Antibody Fv variants against methionine--tRNA ligase

The target is methionine--tRNA ligase: MTPITKSQSDANAGNGTAPQKAKVKLEDFLKLEIRVGKIIVAERVQGSDKLLRLEFDFGNEKRQILAGIAQNYTPESLVGKQMPVIVNLEPRKMRGLESQGMILAIDAANDCALLHPNKEVPNGSRVT

The starting Fv, numbered sequentially along each chain, is: VH: QVQLVQSGAEVKKPGSSVKVSCKASGGSINDYAFSWVRQAPGQGLEYLGEVVPYWDFLNYNKKFKGRVTITADKSTSTAYMELSSLRSEDTAVYYCAREPTIEKLNGDDPYYWGQGTMVTVSS VL: DVVMTQSPLSLPVTLGQPASISCRSSQSLLGLAGYMYLNWFQQRPGQSPRRLIYKALLRDSGVPDRFSGSGSGTDFTLKISRVEAEDVGVYYCMQKLKGPLTFGQGTKLEIK

Co-folded model of the target and the binder:
């Protein structure tokens, strides 16, 4: 599994230029736990030009998540923003860090757009 | 079960380059980090650098910055380390090592080392 | 760079007796995930290194329970409760928190 910005870059093609993934059952999608978190810490990862270390507040817990968006966003621009996070992925580790989820973002070829609720919601709100 | 097979021993002249390969026999390359470590005769272990394909992460020991290039080839499940501008002090056994990056997946997976590649630099 | 200092550098041990190897880091090895990122490796003569302990405390798969790791912050210990003939080799600590990854000098364990 790749970082959201990396895994979506091979889908540079719009409709009809890259193979579509196979269909999945609704029950398989419902296995994902997606919650809204608020970024409370953002900082660069030592030795990486691409990774940010983010801490998210979900209300009842906080999590560290690594995201490959450092070339698109400064840490200062992210603190206080809410976004959807997959929270039930197996943790991944990198050089003494552990990533406890994955942000959902839009991979537009050489750019990355983040997703935000169109109004502020309670931290930890379920995304369905 | 998992084997890391490195390329064979090499004898090189000062000023030349060497490229050592490390082929993994199991698992997706994106689930692992690959490290390179060397050991001069009678000496301890020294880190050269690492690649973590999932994170698109490369790190080099600054002692070797500019001389070490580490890559990974997903299609062949092979990691490479190239050391340029060789000196007699670079004579060593070069090891690759692989470790999982998924926490639950690596609870039982060992941190595995290749067999080592002897590189001798002499005029 | 994080400096790793092992002691002793040479450790003769009577078969069946305990052994203890110290490793000190120049900086705390506590990571943000709450683990101490300190590994112990064994290298038998003529062989590649083998990981024994990771995250300071955890035994790798297939490592006998006579090996244990302890410590926190900057001070770490590898213990062998009863040394066996197969334990002969060089033992290295390594920190895996900050780049470059660095090793201790090694401790040569011998049966006296």
């Amino acid at each position: 599994m790749t970082p959201i910005t990396k895994s979506q870059s091979d889908a540079n093609a719009g409709n009809g230029t890259a193979p579509q993934k196979a269909k999945v059952k609704l029950e398989d999608f419902l296995k994902l736990e997606i919650r809204v978190g608020k970024i409370i810490v953002a900082e660069r990862v030592q030795g990486s030009d691409k990774l940010l270390r983010l801490e998210f507040d979900f209300g009842n817990e906080k999590r560290q998540i690594l995201a490959g968006i450092a070339q698109n966003y400064t840490p200062e621009s992210l603190v206080g923003k809410q976004m959807p996070v997959i929270v039930n992925l197996e943790p991944r580790k990198m050089r003494g860090l552990e990533s406890q989820g994955m942000i959902l973002a839009i991979d537009a070829a050489n750019d990355c757009a983040l997703l935000h609720p169109n109004k502020e919601v309670p931290n930890g709100s379920r995304v369905t | 079960q998992v084997q890391l097979v490195q390329s064979g021993a090499e004898v090189k002249k000062p000023g030349s380059s060497v490229k050592v390969s490390c082929k993994a026999s199991g698992g997706s390359i994106n689930d692992y980090a690959f490290s390179w470590v060397r050991q001069a005769p009678g000496q301890g272990l020294e880190y050269l650098g690492e690649v973590v394909p999932y994170w698109d992460f490369l790190n080099y020991n600054k002692k070797f910055k500019g001389r070490v290039t580490i890559t990974a080839d997903k299609s062949t499940s092979t990691a490479y380390m190239e050391l340029s501008s060789l000196r007699s002090e670079d004579t060593a056994v070069y090891y690759c090592a692989r470790e999982p990056t998924i926490e639950k997946l690596n609870g039982d997976d060992p941190y595995y080392w290749g067999q080592g590649t002897m590189v001798t630099v002499s005029s | 760079d994080v400096v790793m200092t092992q002691s002793p550098l040479s450790l003769p041990v009577t078969l069946g007796q305990p052994a203890s190897i110290s490793c000190r880091s120049s900086q705390s090895l506590l990571g943000l995930a709450g683990y101490m990122y300190l590994n112990w490796f064994q290298q038998r003569p003529g062989q590649s290194p083998r990981r024994l302990i990771y995250k300071a405390l955890l035994r790798d798969s297939g490592v006998p329970d006579r090996f244990s790791g302890s410590g926190s912050g900057t001070d770490f210990t590898l213990k062998i409760s009863r040394v066996e003939a197969e334990d002969v080799g060089v033992y290295y600590c390594m920190q895996k928190l900050k780049g470059p990854l660095t090793f201790g000098q090694g401790t040569k364990l011998e049966i006296k």

All structures and binding effects described here are computed predictions, and none is an experimental measurement.

1. What happens with aspartate in place of heavy-chain Asn30 and tryptophan in place of light-chain Leu97? The calculation strongly disfavors the pair, and the starting design remains the baseline. Asn30, in CDR-H1, has a backbone hydrogen bond with target Arg92, while Leu97, in CDR-L3, only grazes target Arg95 and Gly96. The variant cannot be placed reliably on the target, so its contacts are unknown. A bulky indole may not fit where the leucine sits, but either edit could be responsible.

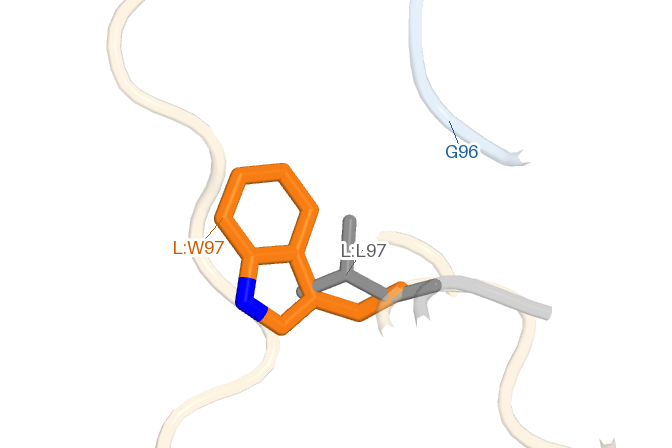
Tryptophan in place of light-chain Leu97 is overlaid on the baseline pose near target Gly96, with the old side chain gray, the new one orange and the target blue. Only one of the repeated predictions is pictured each time, with dashes for its possible hydrogen bonds; a bond that most other predictions lack is treated as absent in the text.

2. How does the design fare with valine in place of heavy-chain Tyr54 and glutamine in place of light-chain Tyr37? The predicted effect is strongly negative, and neither edit is kept. Tyr54, in CDR-H2, lies against target Met1, Thr2, Pro3 and Arg92 and hydrogen-bonds to the Met1 backbone. Tyr37, in CDR-L1, rests on target Gly96. No dependable arrangement emerges for the variant. Neither replacement offers a broad aromatic face, so lost surface contact is a reasonable guess at the cause.

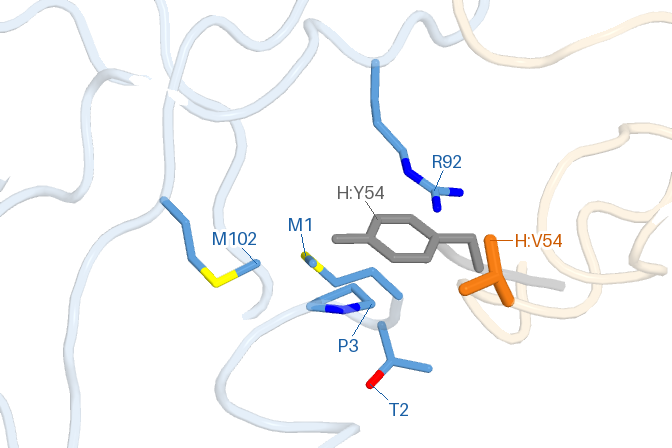
Valine in place of heavy-chain Tyr54 is overlaid on the baseline pose, with target Met1, Thr2, Pro3, Arg92 and Met102.

3. What about glutamate in place of heavy-chain Pro100, asparagine in place of light-chain Leu58 and glutamine in place of light-chain Lys98? Together they are predicted to impair binding severely, so the baseline stands. Pro100, in CDR-H3, brushes target Lys93. Leu58, in CDR-L2, has no consistent contact, and Lys98, in CDR-L3, just reaches target Gln46 and Arg95. The variant's position on the target is uncertain, and these marginal contacts do not explain so large a loss.

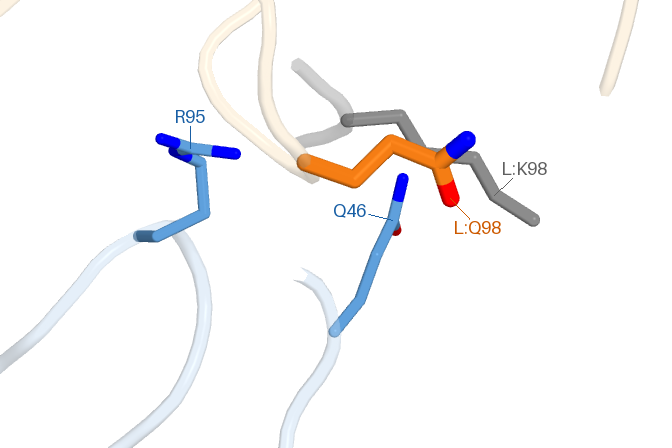
Glutamine in place of light-chain Lys98 is overlaid on the baseline pose beside target Gln46 and Arg95.

4. What if the heavy chain takes isoleucine in place of Val52, glutamate in place of Pro100 and threonine in place of Ile102? This combination is favored by the calculation and becomes the baseline. In CDR-H2, Val52 has no lasting contact, whereas the longer Ile52 reaches the hydrophobic side chain of target Met94. In CDR-H3, Glu100 turns a glancing contact with target Lys93 into a backbone hydrogen bond, and the unedited heavy-chain Asp109 gains a salt bridge to that lysine. Thr102 keeps the isoleucine's contact with target Glu90 but loses the one with Arg92. The gains around Lys93 and Met94 plausibly outweigh that loss, though no edit is isolated. Glu100 also appears in step 3, so it does not spoil every design that carries it.

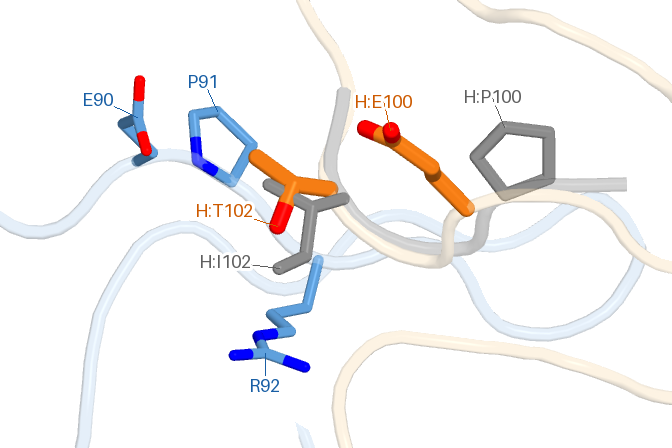
Threonine in place of heavy-chain Ile102 and glutamate in place of heavy-chain Pro100 appear with target Glu90, Pro91 and Arg92.

5. What follows from isoleucine in place of heavy-chain Trp55 and valine in place of heavy-chain Asp56? A large negative effect is predicted, and both edits are dropped. Trp55, in CDR-H2, nestles among target Leu51, Leu66, Arg92, Met94 and Ser99 and hydrogen-bonds to the backbone of target Lys93. Its neighbor Asp56 lies along target Lys50 and forms a salt bridge with it. The variant has no trustworthy pose, but aliphatic side chains can supply neither an indole's hydrogen bond nor a negative charge, which probably contributes.

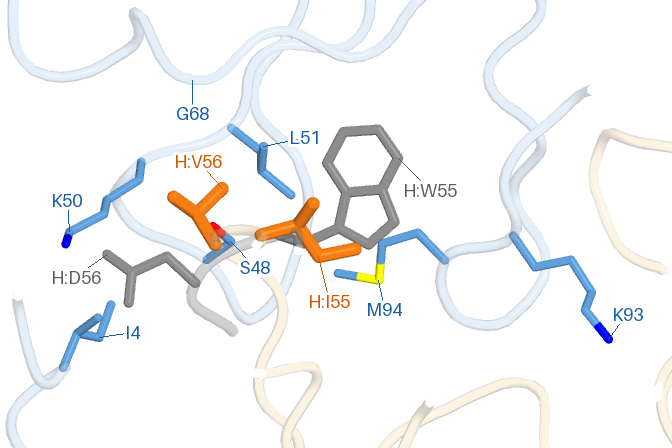
Isoleucine in place of heavy-chain Trp55 and valine in place of heavy-chain Asp56 are overlaid on the baseline pose, with target residues including Lys50, Leu51, Lys93 and Met94.

6. How does CDR-H2 respond to glutamate in place of heavy-chain Tyr54, phenylalanine in place of Trp55 and tyrosine in place of Leu58? The set is heavily disfavored by the calculation, leaving the baseline unchanged. In that baseline, Tyr54 leans on target Arg92, Trp55 occupies its largely hydrophobic site, and Leu58 skims target Gly47. The new contacts cannot be assigned with confidence. Phenylalanine is smaller than tryptophan and lacks its hydrogen-bond donor, so aromatic character alone may be insufficient, although the other edits cloud that inference.

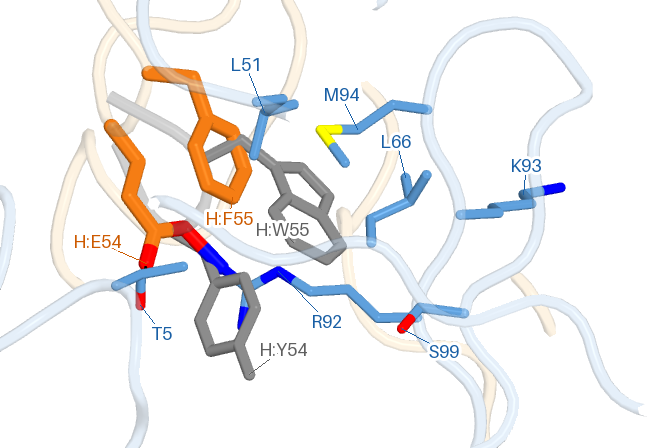
Phenylalanine in place of heavy-chain Trp55 and glutamate in place of heavy-chain Tyr54 appear with target residues including Leu51, Leu66, Arg92, Lys93 and Met94.

7. What comes of isoleucine in place of heavy-chain Thr102 with glycine in place of light-chain Lys96? The pair is predicted to impair binding and is not carried forward. The Fv adopts a different pose, in which Ile102 meets target Met1, Thr2 and Pro3, whereas Thr102 meets target Glu90. In CDR-L3, Lys96 lightly contacts target Arg95 and Gly96, while the glycine replacing it forms a backbone hydrogen bond with target Lys93. The loss may reflect the overall shift more than the local fit of either residue.

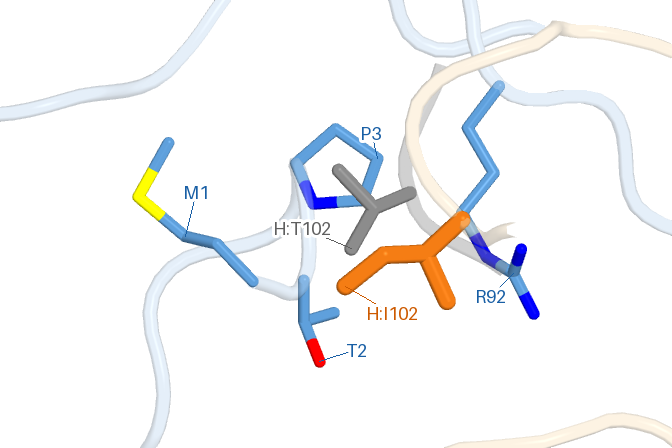
Isoleucine in place of heavy-chain Thr102 appears with target Met1, Thr2, Pro3 and Arg92, with the baseline binder overlaid on the variant's pose.

8. Where do glutamate in place of heavy-chain Leu58 and tyrosine in place of heavy-chain Glu99 take the design? Their predicted effect is sharply negative, and the baseline holds. Leu58 makes only faint contact with target Gly47, as does Glu99, in CDR-H3, with target Lys93. The variant yields no convincing complex. Exchanging an acid near a lysine for a large ring might disturb charge balance or loop shape, but the contacts leave the result unexplained.

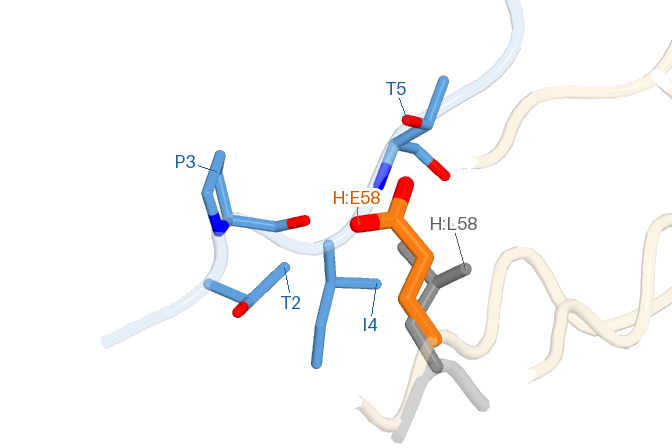
Glutamate in place of heavy-chain Leu58 is overlaid on the baseline pose, with target Thr2, Pro3, Ile4 and Thr5.

9. What if the light chain carries leucine in place of Tyr37 and glutamine in place of Leu97? The calculation disfavors this variant, and it is set aside. Leu37 still rests on target Gly96, while Gln97 gives up the leucine's slight contact with target Arg95 and Gly96. Elsewhere, heavy-chain Trp55 picks up a contact with target Pro3. A flat ring may cover the exposed backbone of a glycine better than a branched side chain does, though the edit at position 97 could also matter.

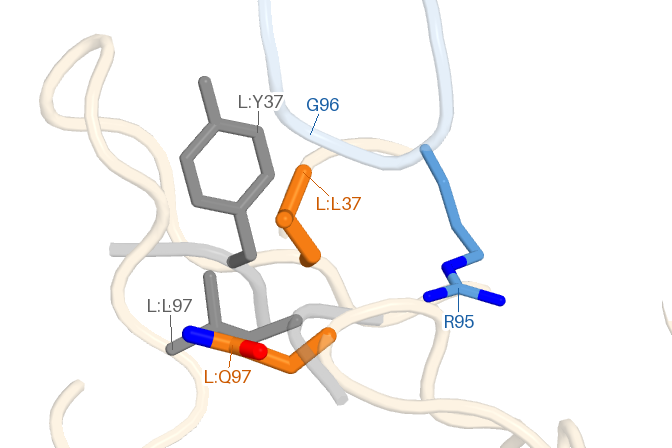
Leucine in place of light-chain Tyr37 and glutamine in place of light-chain Leu97 appear with target Arg95 and Gly96.

10. What is the effect of glutamine in place of heavy-chain Glu100 and phenylalanine in place of heavy-chain Glu103? These CDR-H3 edits are predicted to impair binding greatly, and neither is retained. Glu100 has its backbone hydrogen bond with target Lys93. Glu103 bonds backbone to backbone with target Pro91 and lies against target Pro91, Lys93 and Glu98, the last a like charge. Removing that repulsion might seem helpful, yet the variant finds no well-defined pose. Both edits remove negative charge near Lys93, which may cost more than it saves, and the phenyl ring may also fit poorly.

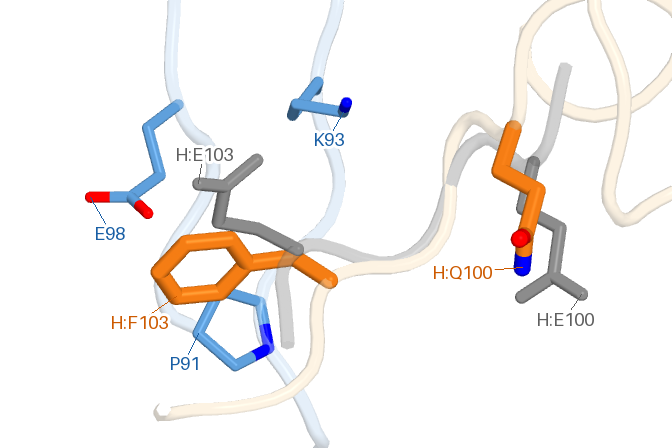
Phenylalanine in place of heavy-chain Glu103 and glutamine in place of heavy-chain Glu100 appear with target Pro91, Lys93 and Glu98.

11. How do aspartate in place of heavy-chain Asn59 and aspartate in place of heavy-chain Glu103 compare with the baseline? The predicted effect is positive, and both edits are carried forward. Asn59, in CDR-H2, hydrogen-bonds to target Arg95. Asp59, similar in shape but charged, sits against that arginine and forms a salt bridge. Asp103 keeps the backbone bond to target Pro91 and the contacts with target Lys93 and the like-charged Glu98, but no longer presses against the proline. The new charge pair is the likelier source of the gain, although the edits are not tested separately.

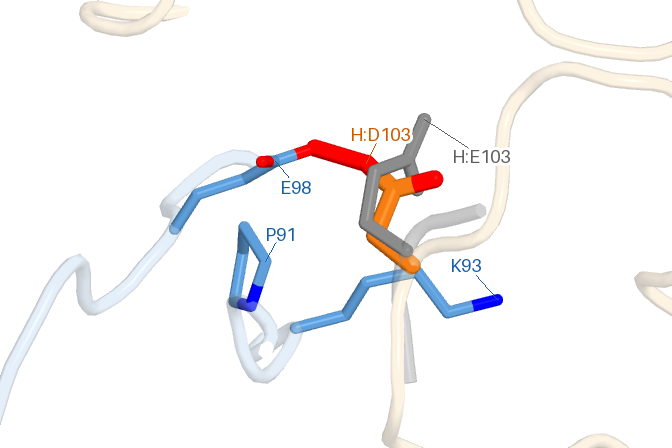
Aspartate in place of heavy-chain Glu103 appears with target Pro91, Lys93 and Glu98.

12. What happens when the heavy chain has glutamate in place of Tyr54, glutamate in place of Asp56 and proline in place of Asp59? The combination is strongly disfavored by the calculation, so the baseline stays. There, Tyr54 contacts target Arg92, while Asp56 and Asp59 form salt bridges with target Lys50 and Arg95, respectively. The variant's placement is too uncertain to read. Proline cannot pair with arginine by charge and may distort the backbone, while losing the ring at 54 or lengthening the acid at 56 could add to the cost.

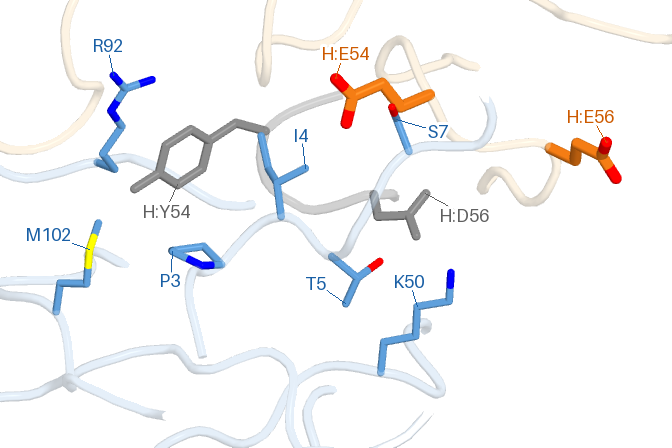
Glutamate in place of each of heavy-chain Asp56 and Tyr54 is overlaid on the baseline pose, with target residues including Pro3, Ile4, Lys50 and Arg92.

13. And serine in place of heavy-chain Asn30, with asparagine in place of heavy-chain Asp31? Predicted binding is essentially unchanged, and the baseline is kept. Asn30 has a backbone hydrogen bond with target Arg92 and Asp31 a salt bridge to it, whereas Ser30 and Asn31 merely brush it. These CDR-H1 interactions appear to add little, perhaps because polar groups pay for leaving water and other binder residues already hold that arginine.

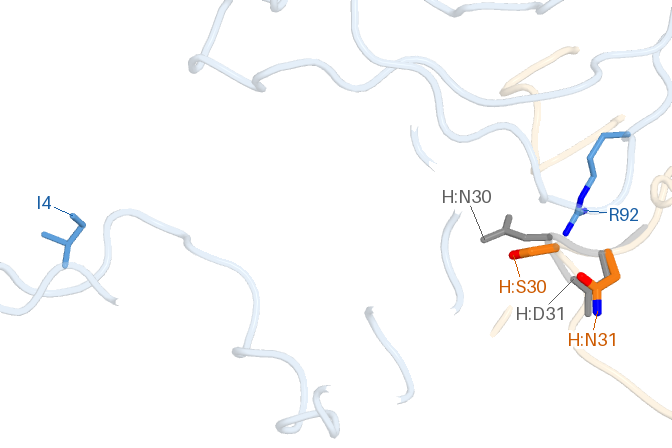
Serine in place of heavy-chain Asn30 and asparagine in place of heavy-chain Asp31 appear with target Ile4 and Arg92.

14. What results from phenylalanine in place of heavy-chain Asp31 and serine in place of light-chain Ala33? The edits are predicted to impair binding by a wide margin and are discarded. Phe31 trades the salt bridge with target Arg92 for a passing contact. In CDR-L1, Ala33 grazes target Gly96 and Glu98, and Ser33 only Glu98. Heavy-chain Asn30 also loses its backbone bond to Arg92, and heavy-chain Asp103 its packing against Glu98. Since step 13 gives up the same Arg92 bonds at no evident cost, the ring's bulk or the new serine is a more plausible cause.

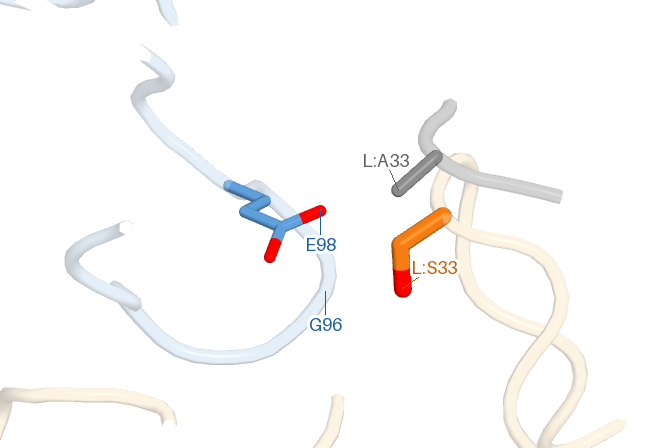
Serine in place of light-chain Ala33 appears with target Gly96 and Glu98.

15. What of isoleucine in place of heavy-chain Thr102 together with glutamate in place of heavy-chain Asp103? This pair is predicted to improve binding and becomes the baseline. Ile102 keeps the contact with target Glu90 and adds target Arg92. Glu103 retains the backbone bond to target Pro91 and the contact with target Lys93, and its packing shifts from target Glu98 to Pro91, though the like charge remains close. The larger side chains probably cover this stretch more fully. Both restore starting residues, which suggests that the gains in steps 4 and 11 come from the other edits made there.

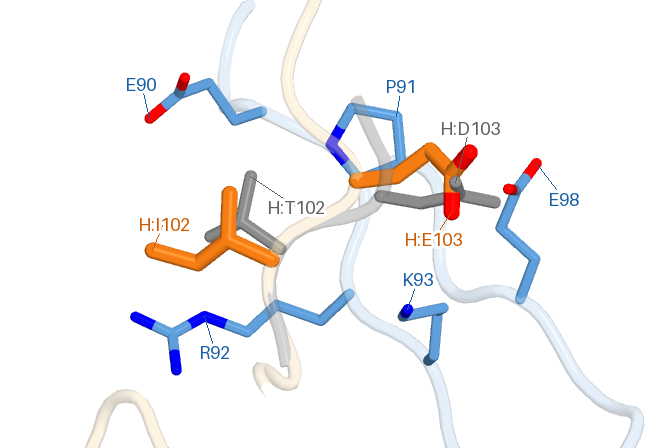
Glutamate in place of heavy-chain Asp103 and isoleucine in place of heavy-chain Thr102 appear with target Glu90, Pro91, Arg92, Lys93 and Glu98.

The best design overall, strongly favored over the start by the calculation, is: VH: QVQLVQSGAEVKKPGSSVKVSCKASGGSINDYAFSWVRQAPGQGLEYLGEVIPYWDFLDYNKKFKGRVTITADKSTSTAYMELSSLRSEDTAVYYCAREETIEKLNGDDPYYWGQGTMVTVSS VL: DVVMTQSPLSLPVTLGQPASISCRSSQSLLGLAGYMYLNWFQQRPGQSPRRLIYKALLRDSGVPDRFSGSGSGTDFTLKISRVEAEDVGVYYCMQKLKGPLTFGQGTKLEIK

Its interface is modelled with confidence. It differs from the start only in the heavy chain, with isoleucine in place of Val52, aspartate in place of Asn59 and glutamate in place of Pro100.

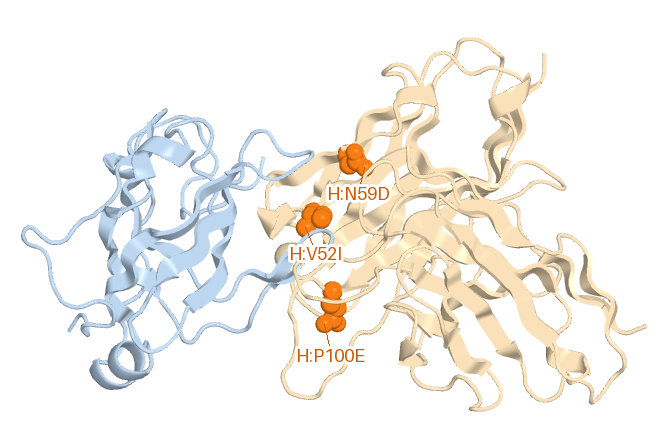
The whole final complex shows the target in pale blue and the binder in pale orange, with side chains that differ from the start as orange spheres.

What, then, does this target want from a binder? The predictions favor one that follows the target from Glu90 to Gly96 and meets its basic side chains with acids. Heavy-chain Glu50 and Asp59 pair with target Arg95, heavy-chain Asp109 with target Lys93, and heavy-chain Asp56 with the nearby target Lys50. Heavy-chain Glu100, Thr101 and Glu103 add backbone hydrogen bonds along that stretch. The salt bridge from heavy-chain Asp31 to target Arg92 appears dispensable.

The favored design also supplies close nonpolar contact. Heavy-chain Trp55 sits among target Leu51, Leu66 and Met94 while donating a hydrogen bond, flanked by the rings of heavy-chain Tyr54 and Phe57. Isoleucines occupy heavy-chain positions 52 and 102, and light-chain Leu32, Tyr37 and Leu101 cover the region around target Arg95 and Gly96.

Because the edits come in groups, the cautions apply to combinations. The predictions disfavor those that shrink the aromatics at heavy-chain 54 and 55 or light-chain 37, remove acids facing target Lys50, Lys93 or Arg95, or introduce large rings at heavy-chain 31, 99 or 103 or light-chain 97.